# Nanobody swaps against the helical face of Listeria TnpV

A surface that mixes greasy and charged side chains poses a chemical problem: a binder must cover the hydrocarbon without stranding nearby charges away from water. This site on the Listeria TnpV protein was such a surface, with leucines and an alanine set among lysines, arginines and glutamates. All structures and outcomes here were computed by a predictive model, not measured at the bench.

Target sequence: MTESNLKMSYREENGNLLPEIETSEEMMPIGKIGKLIQLKWEKEKSLQVMKWKLNGNYLQEVKRMEIQVQDKINQYYEKLVTKESLPTEMEPLARAKRLKSLRMQAEEIILNQL

Starting nanobody: EVQLVESGGGVVQPGGSLRLSCAASGFTVRNSFLYWYRQAAGIERELIAAIEGRDHKRYVDSVKGRFTISRDNSENTMYLQMNSLRAEDTGLYYCATVLFSPSDDAARYWGQGTLVTVSS

Numbering runs sequentially along each chain, not by an antibody scheme.

At the start, the binder's F33 in CDR1 and V98, F100 and A106 in CDR3 covered a target helix spanning L93 to K100. Binder E52, D104 and R108 formed salt bridges with target R95, K100 and E91, respectively. In CDR2, binder R54, D55 and R58 each sat near a like charge, on target R103, E78 and R95.

Each round made two swaps in the parent, the best binder so far, and they were carried forward only if the variant ranked higher.

## Round 1: F33Y and F100M

F33Y with F100M was expected to hurt badly. Binder F33 had rested on target A96 and L99, and F100 on target A96, K97 and K100. One swap added a hydroxyl and the other removed a ring, but the variant had no reliable pose to show which mattered.

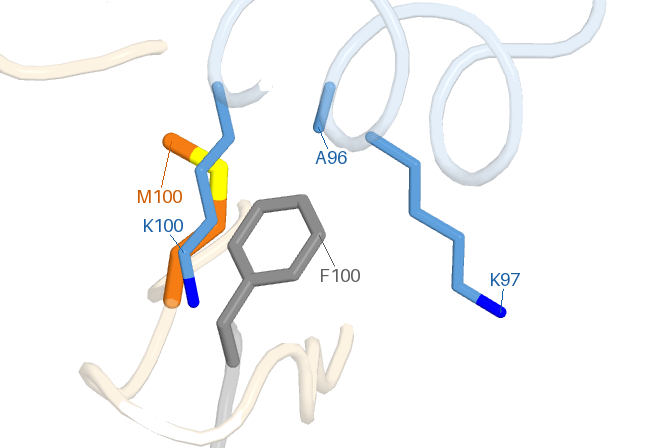
F100M beside target A96, K97 and K100, with the old side chain gray, the new one orange and target residues blue. Here and below, any dashes link polar atoms that lie close in one sampled model; only those that persist from model to model count as bonds in the text.

## Round 2: R58K and A106V

R58K and A106V made binding far less likely, by the model, which could not place the variant confidently. Lysine kept the positive charge that had faced target R95. Valine added branching where alanine had met target L93 and K97, possibly crowding them.

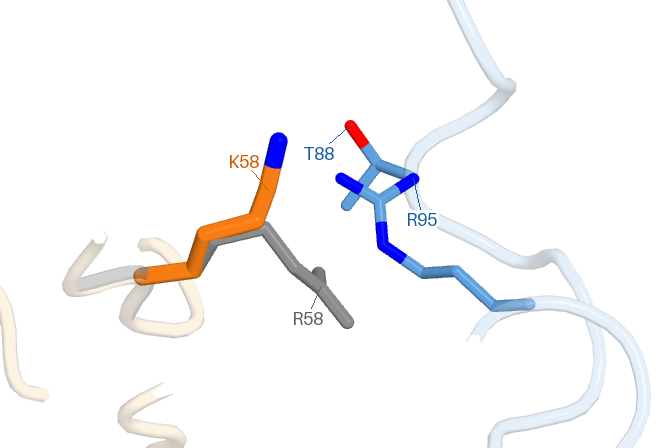
R58K laid onto the parent's pose, near target T88 and R95.

## Round 3: F33V and V98M

F33V with V98M left predicted binding about unchanged, so the parent stayed. V33 still touched target L99 and M98 target L93, but both lost target A96, and the pose shifted.

Binder N31 now packed against and hydrogen-bonded to target R103, while binder E52 gained a backbone hydrogen bond with target Y77. Binder A106 left target L93 and K97, and R108 lost its bridge to target E91. The gains may have offset the losses.

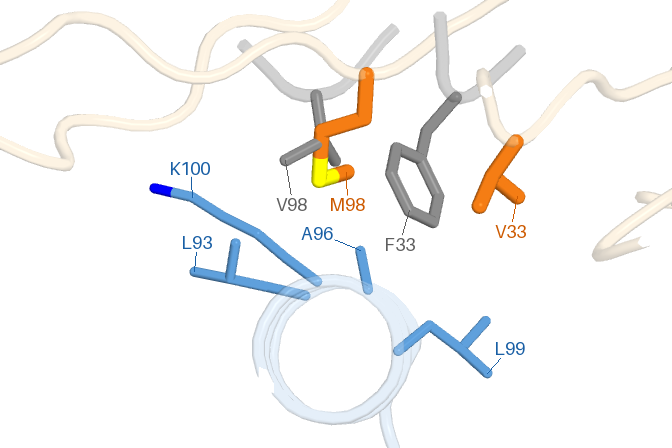
V98M and F33V with target L93, A96, L99 and K100.

## Round 4: F33V and D104V

Pairing F33V with D104V was expected to hurt severely. The binder lost a ring over target A96 and L99 and the charge that paired with target K100, and no dependable pose emerged. F33V had been tolerated beside V98M, which cast suspicion on D104V without isolating it.

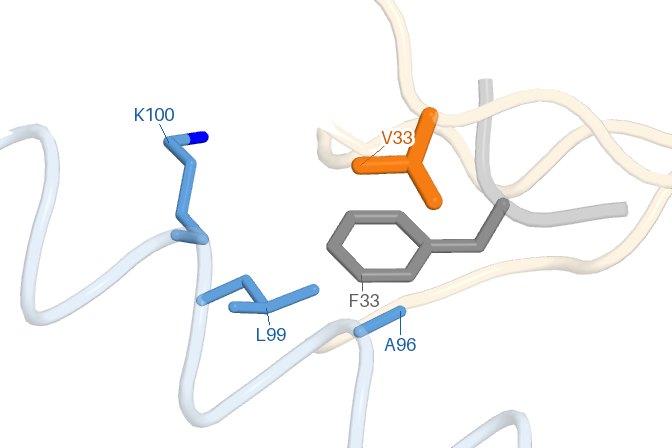
F33V beside target A96, L99 and K100.

## Round 5: R58L and R108K

With R58L and R108K, the nanobody was far less likely to bind, by the model. Leucine removed a like charge beside target R95, while lysine shortened the side chain that had reached target E91. The placement became uncertain, leaving the cause unresolved.

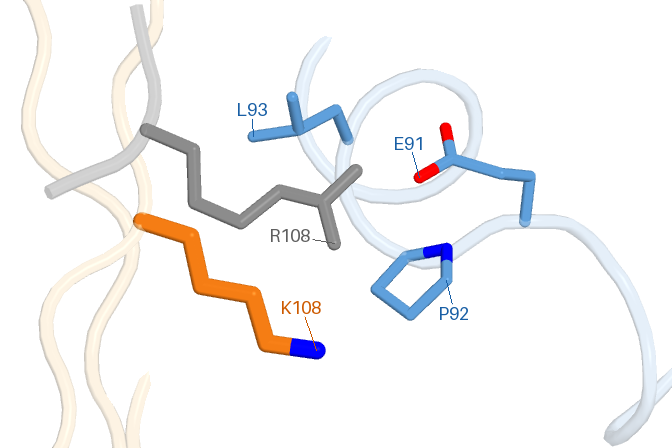
R108K near target E91, P92 and L93.

## Round 6: F33T and F100L

F33T and F100L were expected to do great harm. Both rings flanking target A96 gave way to smaller side chains, and no convincing complex formed in the model. Reduced coverage of the helix was a plausible reason.

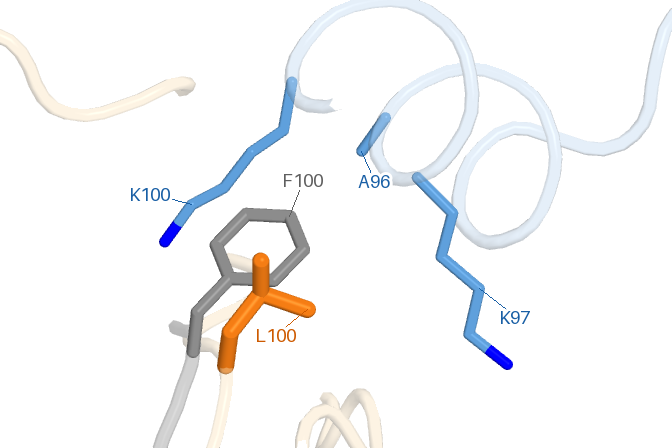
F100L overlaid on the parent's pose, with target A96, K97 and K100.

## Round 7: E52L and A107V

Modelled binding became much less likely with E52L and A107V. Binder E52 had lain against target R95 and L99, and leucine could not reproduce its salt bridge to the arginine. Binder A107 had only grazed target L93, though without a trustworthy pose valine could not be cleared.

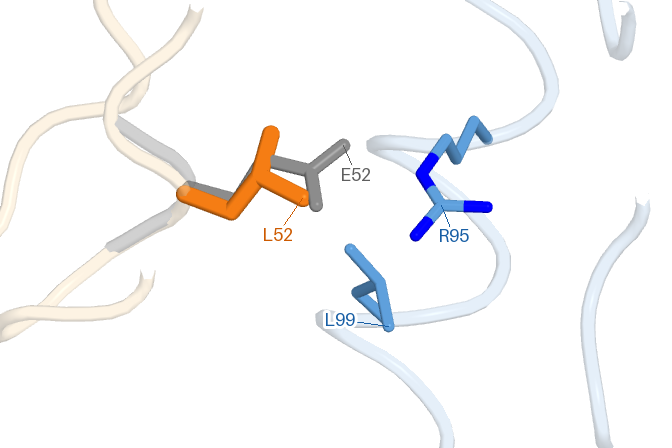
E52L on the parent's pose, beside target R95 and L99.

## Round 8: F100W and A106H

F100W with A106H was expected to hurt sharply. Both swaps enlarged CDR3 side chains that already touched target K97. The added bulk may not have fitted, although the variant's position was too uncertain to confirm a clash.

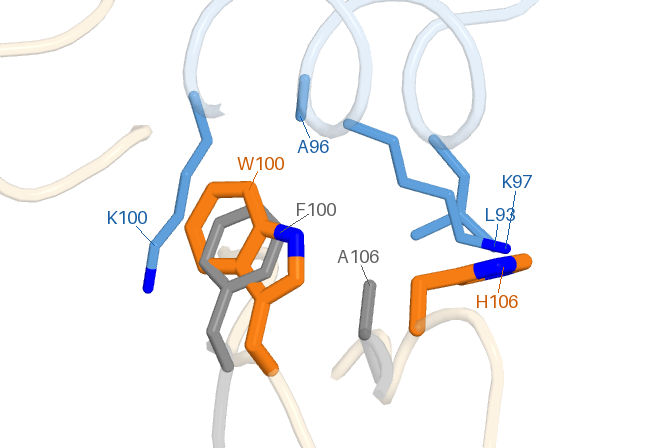
F100W and A106H on the parent's pose, with target L93, A96, K97 and K100.

## Round 9: E52W and R108K

The model rated the E52W and R108K variant far less likely to bind and gave it no firm placement. Tryptophan removed the acid facing target R95, and lysine replaced the broad guanidinium group facing target E91. Disturbed charge pairing was a possible cause.

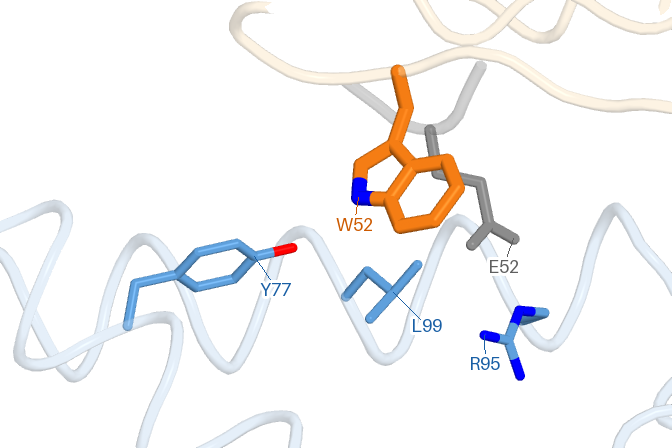
E52W laid onto the parent's pose, near target Y77, R95 and L99.

## Round 10: F100Q and A106Y

A large loss in predicted binding followed F100Q and A106Y. A polar amide replaced the ring on target A96, K97 and K100, while a bulky ring replaced the methyl beside target L93. Either could have spoiled the fit, and the pose was left in doubt.

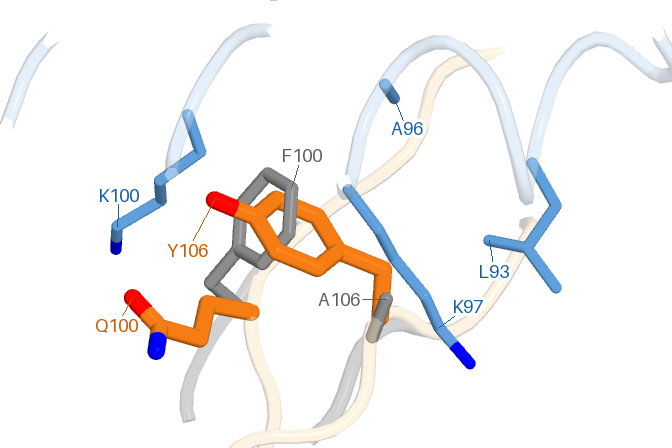
A106Y and F100Q on the parent's pose, with target L93, A96, K97 and K100.

## Round 11: E52L and R58Q

Together, E52L and R58Q were expected to hurt greatly. They neutralized both the attracting and the repelling charge beside target R95, and no reliable pose remained. Any relief from repulsion apparently failed to cover what was lost.

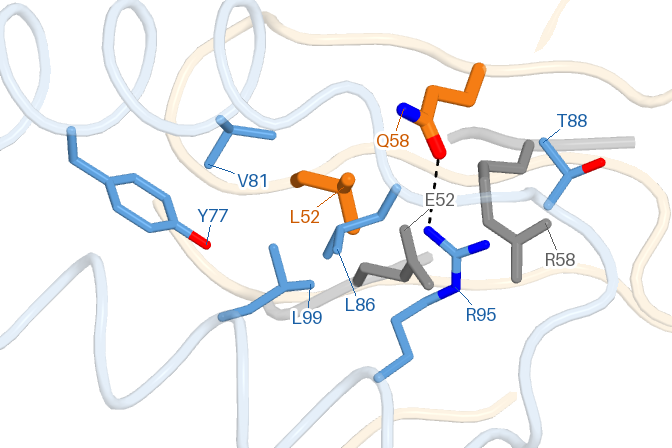
R58Q and E52L with target Y77, T88, R95 and L99.

## Round 12: F33M and R54Y

F33M with R54Y made binding much less likely, by the model. Flexible methionine replaced the ring on target A96 and L99, while tyrosine replaced an arginine that had touched target N74 near R103. No credible pose was available to separate their effects.

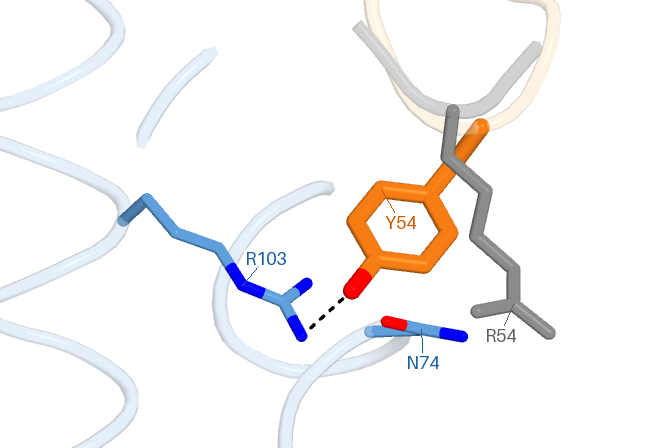
R54Y beside target N74 and R103.

## Round 13: E52A and F100D

E52A and F100D were expected to hurt heavily, and the model could not settle on a pose. Alanine gave up the bridge to target R95. Aspartate might seem suited to target K97 and K100, but lysines also have long hydrocarbon stems, which a ring probably covered better.

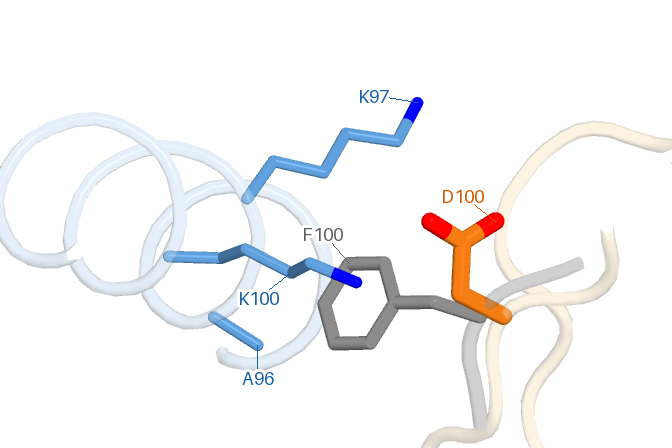
F100D overlaid on the parent's pose, with target A96, K97 and K100.

## Round 14: R54L and V98I

R54L with V98I was expected to help, and this variant became the parent. L54 kept the contact with target N74 while removing a positive charge near target R103. I98, one carbon larger than valine, held target L93 and A96 and also reached P92. Less repulsion, fuller packing or both could have explained the gain.

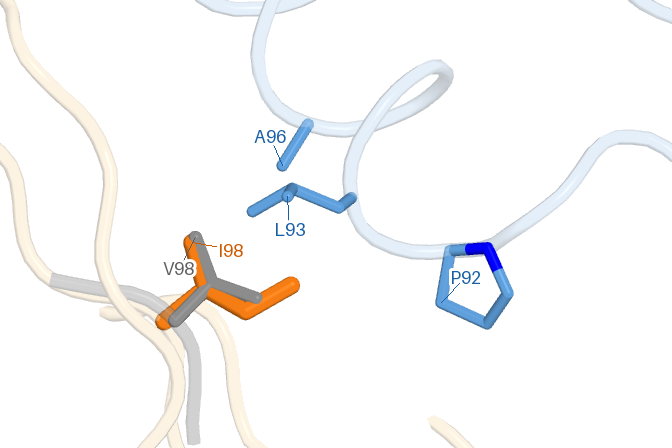
V98I with target P92, L93 and A96.

## Round 15: E52Y and F100M

E52Y and F100M left the nanobody far less likely to bind, by the model, and without a dependable pose. Tyrosine lacked the charge to pair with target R95, and methionine lacked the flat face that had covered target A96, K97 and K100.

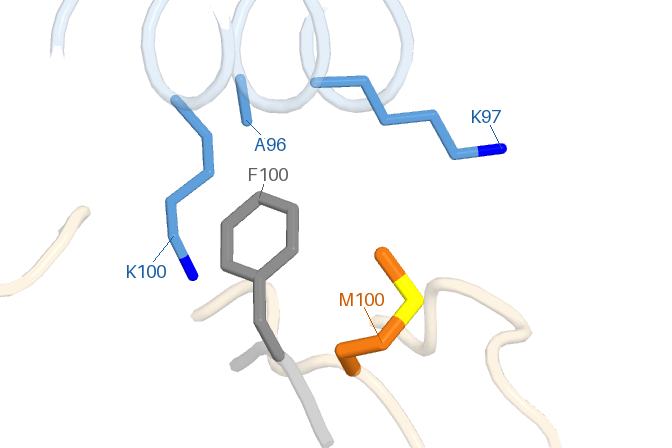
F100M on the parent's pose, beside target A96, K97 and K100.

## Round 16: L54S and H56D

L54S with H56D was expected to make little difference and was not kept. Binder L54 had touched target N74, and H56 had packed against and hydrogen-bonded to target E78. Neither replacement held a steady contact, so the contacts did not explain the unchanged outcome.

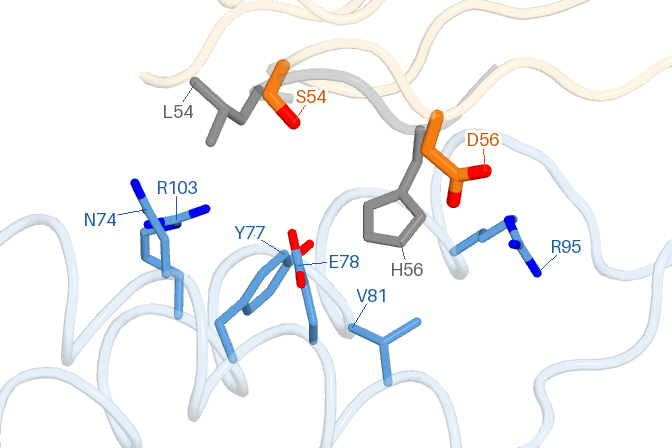
H56D and L54S near target N74, Y77, E78 and R103.

## Round 17: R30G and G53L

R30G and G53L made binding far more likely, by the model, and both entered the parent. Binder position 30 had no lasting target contact before or after. G53 had none either, but L53 lay against target Y77 and R103, whose ring and hydrocarbon stem suit a leucine.

Binder L54 gained packing on target E78 as H56 lost it. Binder R58 lost a hydrogen bond to the backbone of target T88, and D104 its bridge to target K100. The new leucine packing plausibly outweighed these losses, although R30G may have contributed through loop shape or charge.

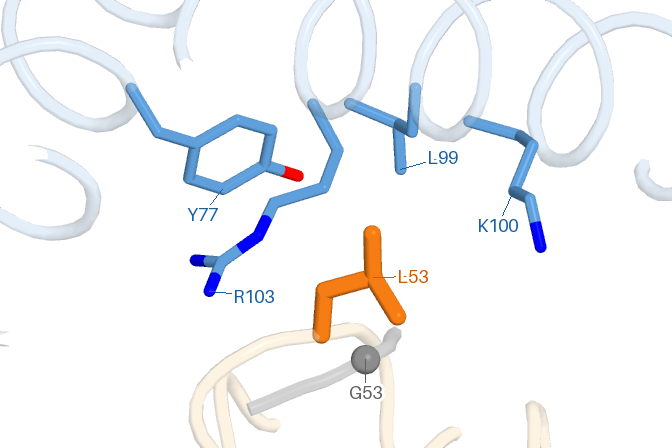
G53L with target Y77, L99, K100 and R103.

## Round 18: F33E and A106L

F33E with A106L was expected to hurt severely. Glutamate brought charge to a position facing nonpolar target A96 and L99, and leucine added bulk where alanine had met target K97. Both were plausible liabilities, but the pose was too uncertain to judge.

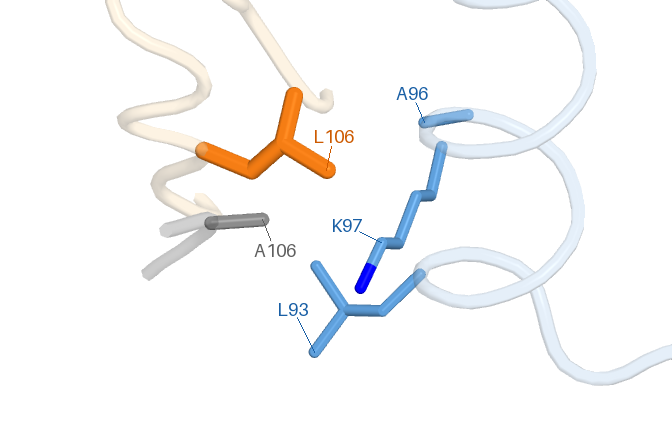
A106L beside target L93, A96 and K97.

## Round 19: L53I and F100Y

By the model, L53I with F100Y was less likely to bind, so the parent stayed. I53 kept target Y77 and R103 and added L99. Y100 still packed against target K97 and K100, but traded packing on target A96 for hydrogen bonds to the backbone of A96 and K97. The contacts did not clearly explain the decline, though taking a hydroxyl out of water can cost more than its new bonds repay.

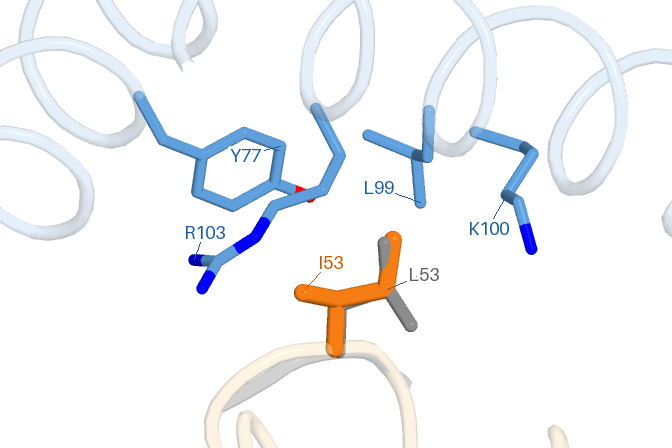
L53I with target Y77, L99, K100 and R103.

## The design with R30G, G53L, R54L and V98I

The best design came from round 17 and carried R30G, G53L, R54L and V98I. By the model it was far more likely to bind than the start, with moderate confidence in its interface.

Final nanobody: EVQLVESGGGVVQPGGSLRLSCAASGFTVGNSFLYWYRQAAGIERELIAAIELLDHKRYVDSVKGRFTISRDNSENTMYLQMNSLRAEDTGLYYCATILFSPSDDAARYWGQGTLVTVSS

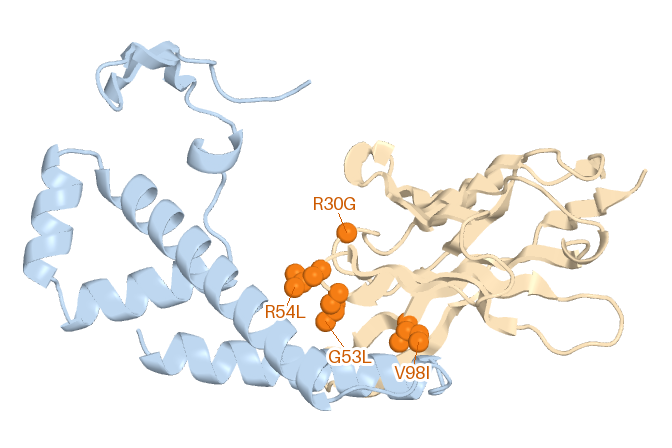
The whole final complex, with the target pale blue, the binder pale orange and side chains that differ from the start as orange spheres.

## What this target wanted from a binder

The predictions favored nonpolar cover for the target helix: binder F33 on target A96 and L99, I98 on target L93 and A96, F100 on target A96, K97 and K100, and a small A106 against target K97. Binder Y35 and framework L47 covered target P92. In CDR2, the favored leucines at 53 and 54 extended this surface over target N74, Y77, E78 and R103.

They also favored keeping complementary charges, with binder E52 facing target R95 and binder R108 facing target E91. Binder D104's salt bridge and H56's hydrogen bond appeared more dispensable. Binder R58 remained despite its like charge, since every variant that replaced it ranked far lower.

The changes to avoid, by these predictions, were removing the acid at binder position 52, replacing F100, enlarging A106, shortening R108 and placing a polar or charged group at 33. Because swaps always came in pairs, each of these single-position preferences remained an inference.